Student: The target is an L,D-TPase catalytic domain-containing protein from Sphingomonadales.

Target sequence: MTRLALLPLLALAACAAPQPKQAEAPVSQPPLAREAARIVPQRAFSQIDYLLVDKSERMMIGYAGGHPVKVWRGLQFGDQPQGHKQFEGDERTPEGRYVIEGRNPGSAYHLSLKISYPAPADREFARQYGRSPGGDIFLHGQPNGLPFGRVPGDWTDGCIALSNDEIEELWRIVPDGTVIEIRP

Starting minibinder: QREERELRRRQRLFRRLQEFGRQNDPEQARKFLAWLRRNPELFKGIPREKVEALYRAVEAASQ

Structure prediction before any mutation:
Amino acid sequence: MTRLALLPLLALAACAAPQPKQAEAPVSQPPLAREAARIVPQRAFSQIDYLLVDKSERMMIGYAGGHPVKVWRGLQFGDQPQGHKQFEGDERTPEGRYVIEGRNPGSAYHLSLKISYPAPADREFARQYGRSPGGDIFLHGQPNGLPFGRVPGDWTDGCIALSNDEIEELWRIVPDGTVIEIRP
Amino acid sequence: QREERELRRRQRLFRRLQEFGRQNDPEQARKFLAWLRRNPELFKGIPREKVEALYRAVEAASQ
């Protein structure tokens, strides 16, 4: 086994689901906290064109024109915050590359932006086990009318919760079609 | 089933509301209590004695 043969397994993570997977040694990928430090507070932008979520840091960075322009911290998940969602009911949040594909202004959680889970690979994986991959994964706010702060901890069923003010911001600046990449 | 998924989500949320309701700030407790009273649908499928215990605890903290 040559040491060089194992390093490049993840080169094409931006492509469709059957792309080659790279074993990611936990090589020092920059934390999103470091990426957030690159935000220039006075930089003007009108819309986000790319979202990057890091589940372990509970952070999301919004990009415009290749520049990090917004950060959201304290993201909240379901009872199984680690691992890629595989099946309906598993309480996991998807990992991988998805798209913001819809909106619900009548959400029980203030506002909701729909994430395009399940993708074709997610459907095929669950099909091999004779199970549903689930669906209805959103970025959303807090329970309607929450008077202050956030409900503490992880309380979703695999959706990603933000504050009510934060989901209002995302609603204004994240168009449908925006790519969202969700990493462990 | 979707109804079972929603109940499990409400149960998780209820546990977190119990944590949130342990506020020692009377003004926050009053706001939280008013909010709880306006949103009874949050408790669909939660045992009444647990809901009543939450109301009592928050009401006491709001004094």

Tutor: The structures, and whether each change helps or hurts binding, are computed predictions that no measurement has confirmed.

Student: The first mutant has tyrosine in place of the binder's Arg8 and alanine in place of its Arg56. What happens?

Tutor: Arg8, on helix 1, only grazes the target's Glu91, and Arg56, on helix 3, has no lasting contact with the target. Together, their predicted effect is positive, so this mutant becomes the current lead. Tyr8 lies against the target's Asp79 and hydrogen-bonds to it, while Ala56 stays out of the interface. Elsewhere, binder Arg5 loses its salt bridge to target Asp157, and binder Arg9 and Leu13 stop packing against target Tyr109 and Trp155, respectively. Since the changes come together, neither can take the credit alone.

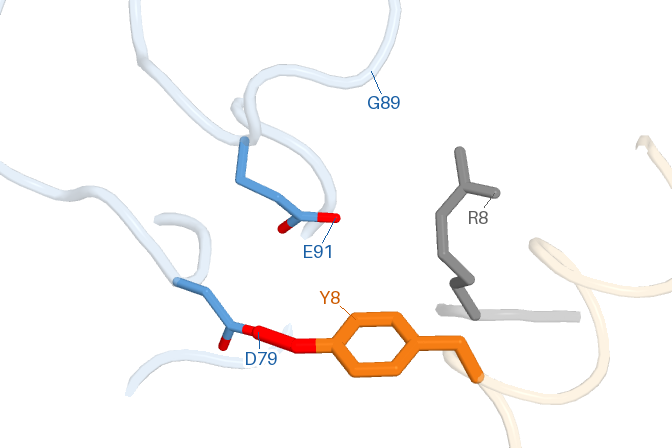
Tyrosine (orange) in place of binder Arg8 (gray), with target Asp79, Gly89 and Glu91 in blue. The close-ups each come from a single predicted structure, whose polar contacts are dashed; the text follows the consensus of the predictions, so the two can differ.

Student: What about lysine in place of Leu13?

Tutor: In the current lead, this helix 1 leucine rests against the target's Val151. The predicted effect is strongly negative, and Leu13 stays. The mutant has no reliable modelled position on the target. A likely reason is that a charged side chain pays heavily for shedding water in a nonpolar spot.

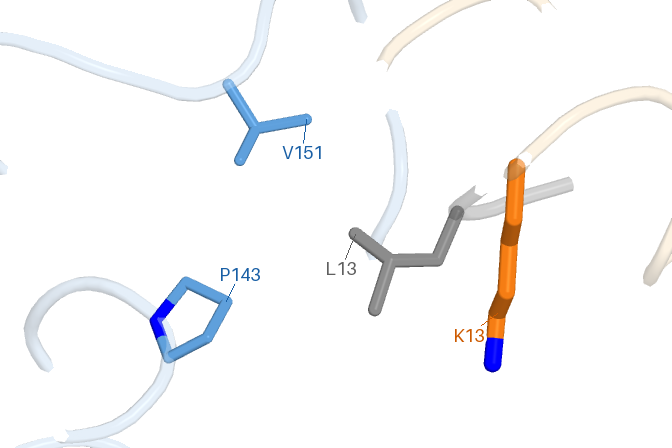
Lysine in place of binder Leu13, with target Pro143 and Val151.

Student: And lysine in place of Phe20?

Tutor: Phe20, further along helix 1, contacts Leu146, Phe148, Arg150 and Pro152 in a target loop. Here the predicted effect is positive, and Lys20 joins the current lead. Lysine keeps those contacts and adds hydrogen bonds to the backbone of target Phe148 and Arg150, although binder Arg12 loses a salt bridge to target Asp157. Its hydrocarbon stem probably stands in for the ring, while its amino group offers backbone carbonyls a partner that phenylalanine cannot.

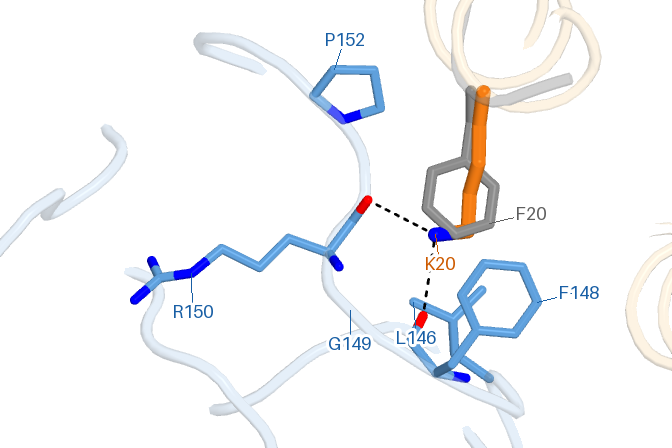
Lysine in place of binder Phe20, beside target Leu146, Phe148, Arg150 and Pro152.

Student: How does phenylalanine in place of Trp35 fare?

Tutor: Trp35, on helix 2, lies against the target's Pro143, Gly145, Leu146 and Pro147, and hydrogen-bonds to the backbone of Asn144 and Gly145. The change has a negative predicted effect and is dropped. Phenylalanine still touches Gly145 through Pro147, but loses Pro143 and the hydrogen bonds. That suggests the site uses both the breadth of the indole ring and its NH donor.

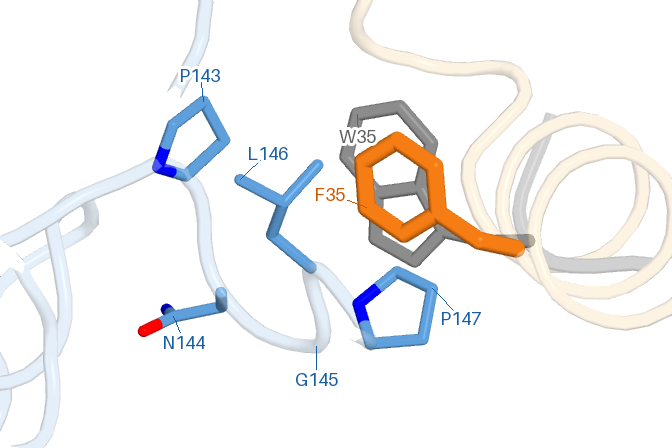
Phenylalanine in place of binder Trp35, with target residues Pro143 through Pro147.

Student: Suppose methionine in place of Lys20 accompanies phenylalanine in place of Trp35.

Tutor: Both existing residues combine packing with backbone hydrogen bonds, Lys20 around target Phe148 and Arg150, and Trp35 around target Gly145. For the pair, the predicted effect is strongly negative, so the current lead stands. No dependable bound arrangement emerges. Neither new side chain can donate those hydrogen bonds, so two anchors may be weakened at once, though methionine's own share is not isolated.

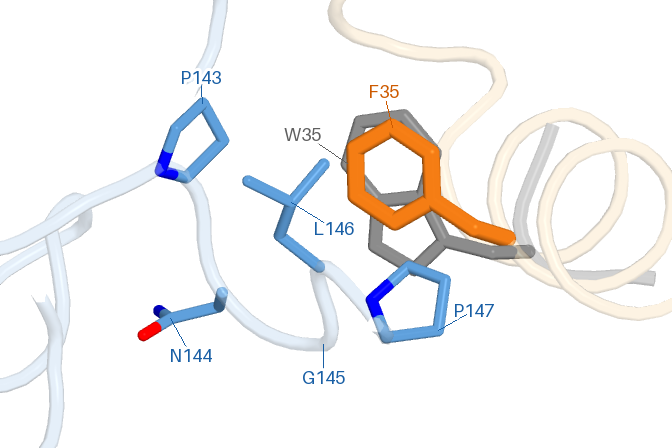
Phenylalanine in place of binder Trp35 in the double mutant, with target Pro143 through Pro147.

Student: What does arginine in place of Lys20 do?

Tutor: Lys20 touches the target's Leu146, Phe148, Arg150 and Pro152, with its hydrogen bonds to the loop backbone. The predicted effect is strongly negative, and lysine is kept. Arginine makes the same hydrogen bonds but no longer packs against Arg150. Binder Phe32 also loses target Phe148, while binder Arg12 regains its salt bridge to target Asp157. Perhaps the broader guanidinium group disturbs the fit around this loop. Charge and hydrogen bonding alone do not seem to be enough.

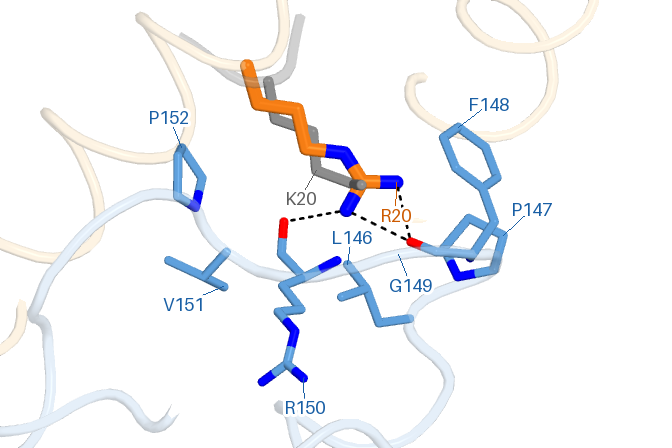
Arginine in place of binder Lys20, with target residues Leu146 through Pro152.

Student: How about aspartate in place of Glu19?

Tutor: Glu19, on helix 1, leans on the target's Pro152. The predicted effect is about neutral, and the current lead keeps glutamate. The shorter aspartate hardly reaches Pro152, which suggests that this contact contributes little.

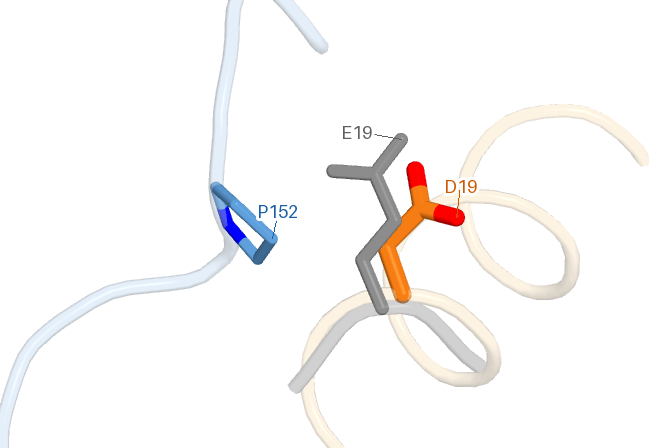
Aspartate in place of binder Glu19, with target Pro152.

Student: What happens with glycine in place of Arg16?

Tutor: Arg16, on helix 1, packs against the target's Val151 and Pro152 and hydrogen-bonds to the backbone of Asp154. The predicted effect is positive, so Gly16 is carried forward. Glycine itself only brushes Val151 and Pro152, but binder Leu13 now reaches target Pro143 and Trp155. Binder Arg12 takes up a hydrogen bond to the Asp154 backbone, giving up one to the Trp155 backbone and its salt bridge to target Asp79. Removing a long side chain may let its neighbours settle more snugly against the target.

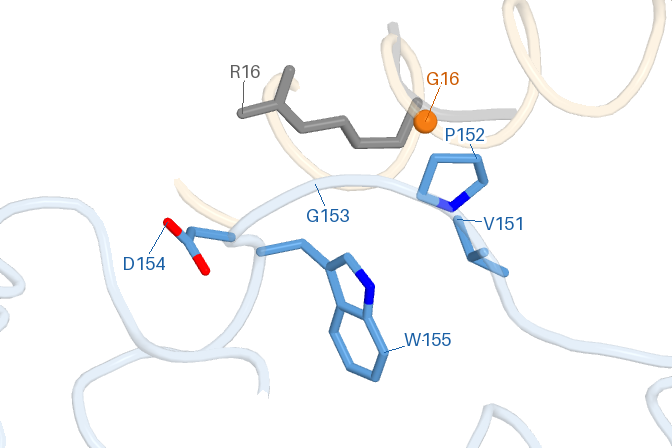
Glycine in place of binder Arg16, with target residues Val151 through Trp155.

Student: Another mutant has glutamate in place of Gln23 and serine in place of Asn39. What is predicted?

Tutor: Both sit in binder loops. Gln23 has no consistent target contact, and Asn39 just skims the target's Asn144. Their combined predicted effect is roughly neutral, and neither is kept. Glu23 lightly touches target Phe148, while Ser39 has no stable partner on the target. These positions seem too peripheral for such changes to matter much.

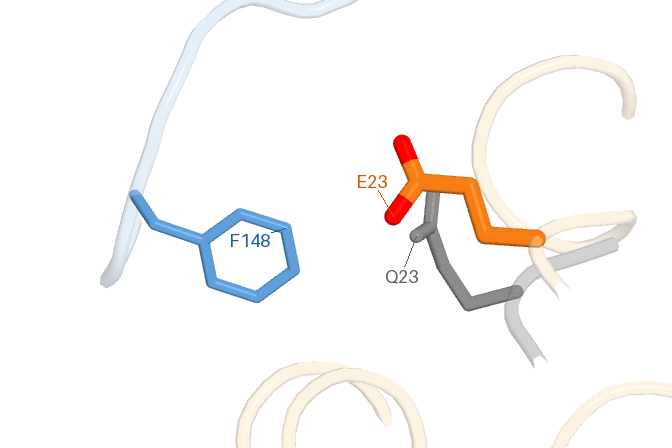
Glutamate in place of binder Gln23 in the double mutant, with target Phe148.

Student: And tyrosine in place of Leu13?

Tutor: Leu13 now nestles among the target's Pro143, Val151 and Trp155. This change has a strongly negative predicted effect, so leucine remains. Tyrosine touches the same residues, and binder Arg9 loses a hydrogen bond to target Tyr109. The contacts do not readily explain so large a drop. The bigger ring and its hydroxyl may suit a compact nonpolar site poorly.

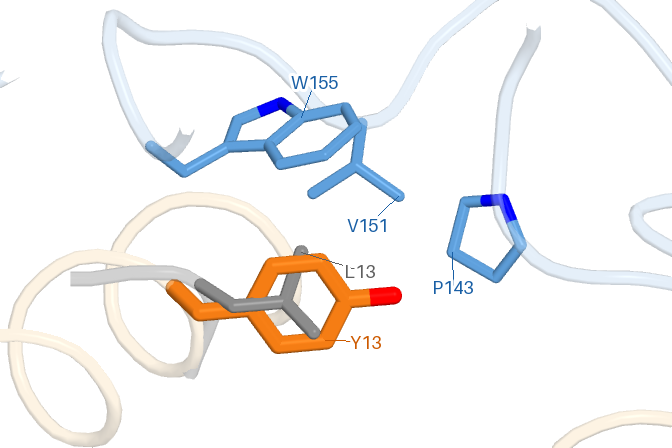
Tyrosine in place of binder Leu13, with target Pro143, Val151 and Trp155.

Student: What about isoleucine in place of Leu13?

Tutor: Starting from the same leucine contacts with target Pro143, Val151 and Trp155, the predicted effect is about neutral, and the current lead is unchanged. Isoleucine packs only against Trp155, while binder Arg9 gains a salt bridge to target Asp157. Taken with lysine and tyrosine, this suggests that a moderately sized aliphatic side chain matters more than the exact contacts.

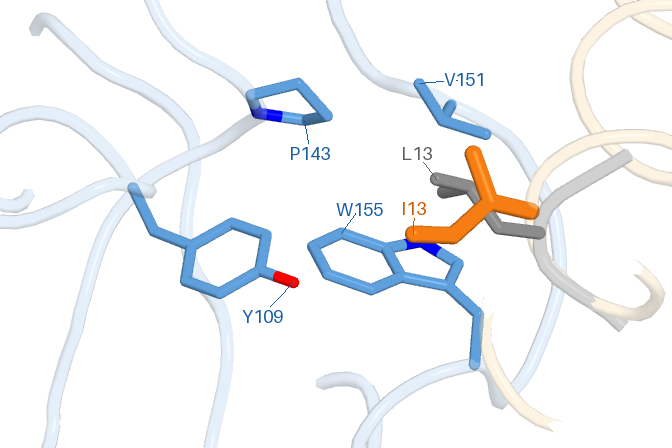
Isoleucine in place of binder Leu13, with target Tyr109, Pro143, Val151 and Trp155.

Student: How does leucine in place of Tyr8 compare?

Tutor: Tyr8 packs against the target's Asp79 and hydrogen-bonds to it. The predicted effect comes out close to neutral, and Tyr8 stays. Leucine makes no sustained target contact, so the Asp79 interaction looks dispensable in this background. The first mutant's gain might instead come from removing Arg8, from Ala56, or from both.

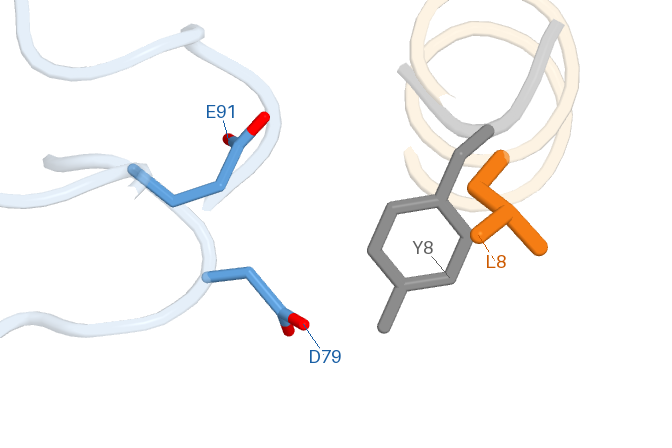
Leucine in place of binder Tyr8, with target Asp79 and Glu91.

Student: What of phenylalanine in place of Gly16, together with valine in place of Trp35?

Tutor: Gly16 scarcely meets target Val151 and Pro152, whereas Trp35 packs and hydrogen-bonds along the target stretch from Pro143 to Pro147. The predicted effect is strongly negative, and both changes are discarded. The binder cannot be placed on the target with confidence. Valine lacks the indole's reach and donor, and phenylalanine may crowd the space that glycine leaves. Either or both could be responsible.

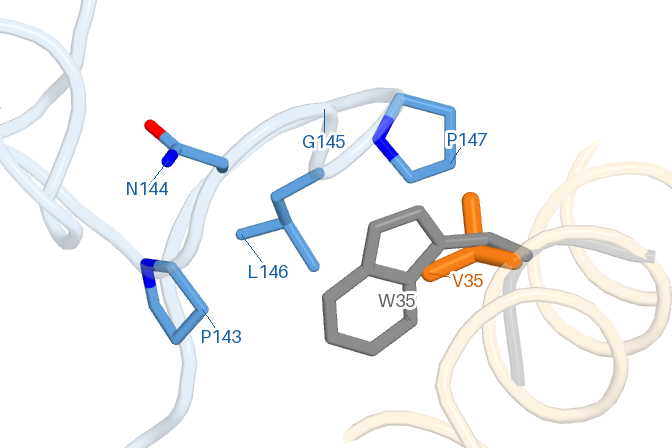
Valine in place of binder Trp35, overlaid on the earlier design's pose, with target Pro143 through Pro147.

Student: What follows from phenylalanine in place of Lys31?

Tutor: Lys31, on helix 2, rests against the target's Pro147. With an essentially neutral predicted effect, the change is not adopted. Phenylalanine touches the same proline. Aromatic rings often stack well on proline, but this one seems to offer no more than lysine's stem.

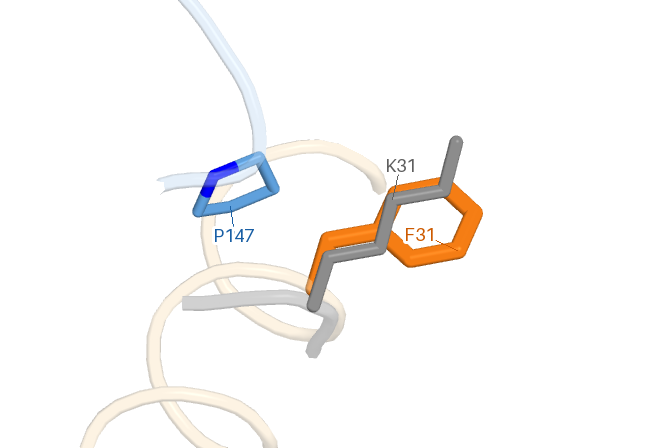
Phenylalanine in place of binder Lys31, with target Pro147.

Student: And glutamine in place of Lys31?

Tutor: The existing contact is again with target Pro147. The predicted effect is roughly neutral here too, leaving Lys31 in the current lead. Glutamine preserves the contact. Charged, aromatic and uncharged polar side chains all fare similarly, so the position appears tolerant.

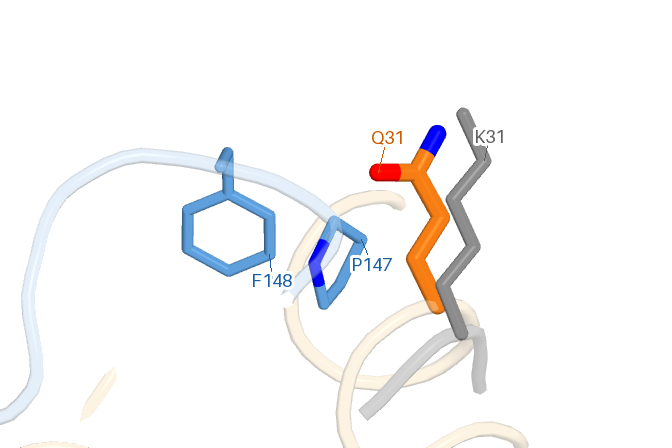
Glutamine in place of binder Lys31, with target Pro147 and Phe148.

Student: What does glutamate in place of Gln23 do on its own?

Tutor: The loop residue Gln23 has no regular partner on the target. The predicted effect is near neutral, and glutamine stays. Glu23 again only grazes target Phe148, probably too lightly to matter.

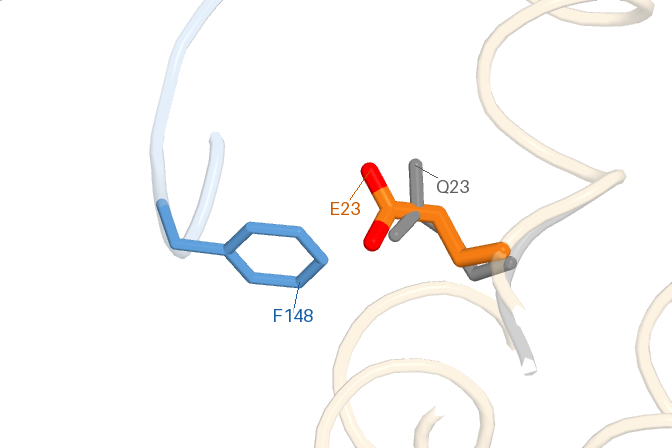
Glutamate in place of binder Gln23 as a single change, with target Phe148.

Student: Which design is best overall?

Tutor: It is the one with tyrosine in place of Arg8, glycine in place of Arg16, lysine in place of Phe20 and alanine in place of Arg56. Relative to the start, the predicted effect is strongly positive, and the interface is modelled with confidence.

Final sequence: QREERELYRRQRLFRGLQEKGRQNDPEQARKFLAWLRRNPELFKGIPREKVEALYAAVEAASQ

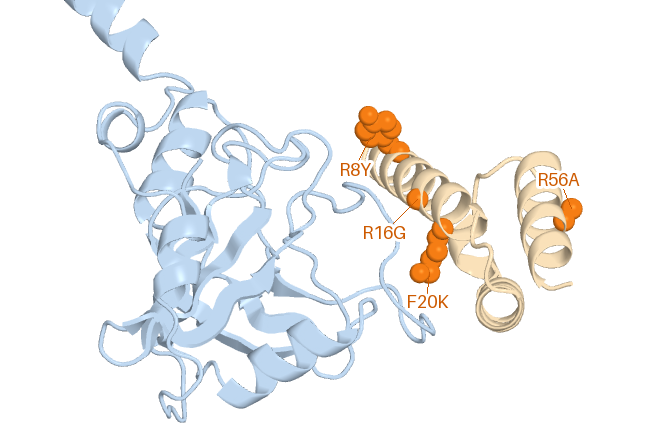
The whole final complex, with the target pale blue, the binder pale orange and the side chains that differ from the start as orange spheres.

Student: So what does this target want from a binder?

Tutor: The predictions favor a binder that grips the target's loop residues from Pro143 to Trp155 with nonpolar packing and hydrogen bonds to the backbone. Three binder positions stand out. Position 35 favors tryptophan, which supplies both. Position 20 favors lysine, lying along the loop and bonding to target Phe148 and Arg150. Position 13 favors leucine or isoleucine near target Trp155, and glycine at nearby position 16 appears to help the fit.

In the modelled complex, binder Arg5, Arg9 and Arg12 add polar contacts with target Glu88, Tyr109 and Glu91, and binder Gln28 and Phe32 cover target Phe148, though no mutant tests them. Binder positions 19, 23, 31 and 39 tolerate the changes tried, and position 8 accepts tyrosine or leucine. The predictions argue against lysine or tyrosine at 13, arginine at 20, and trading Trp35 for a smaller side chain that cannot hydrogen-bond to the target's backbone.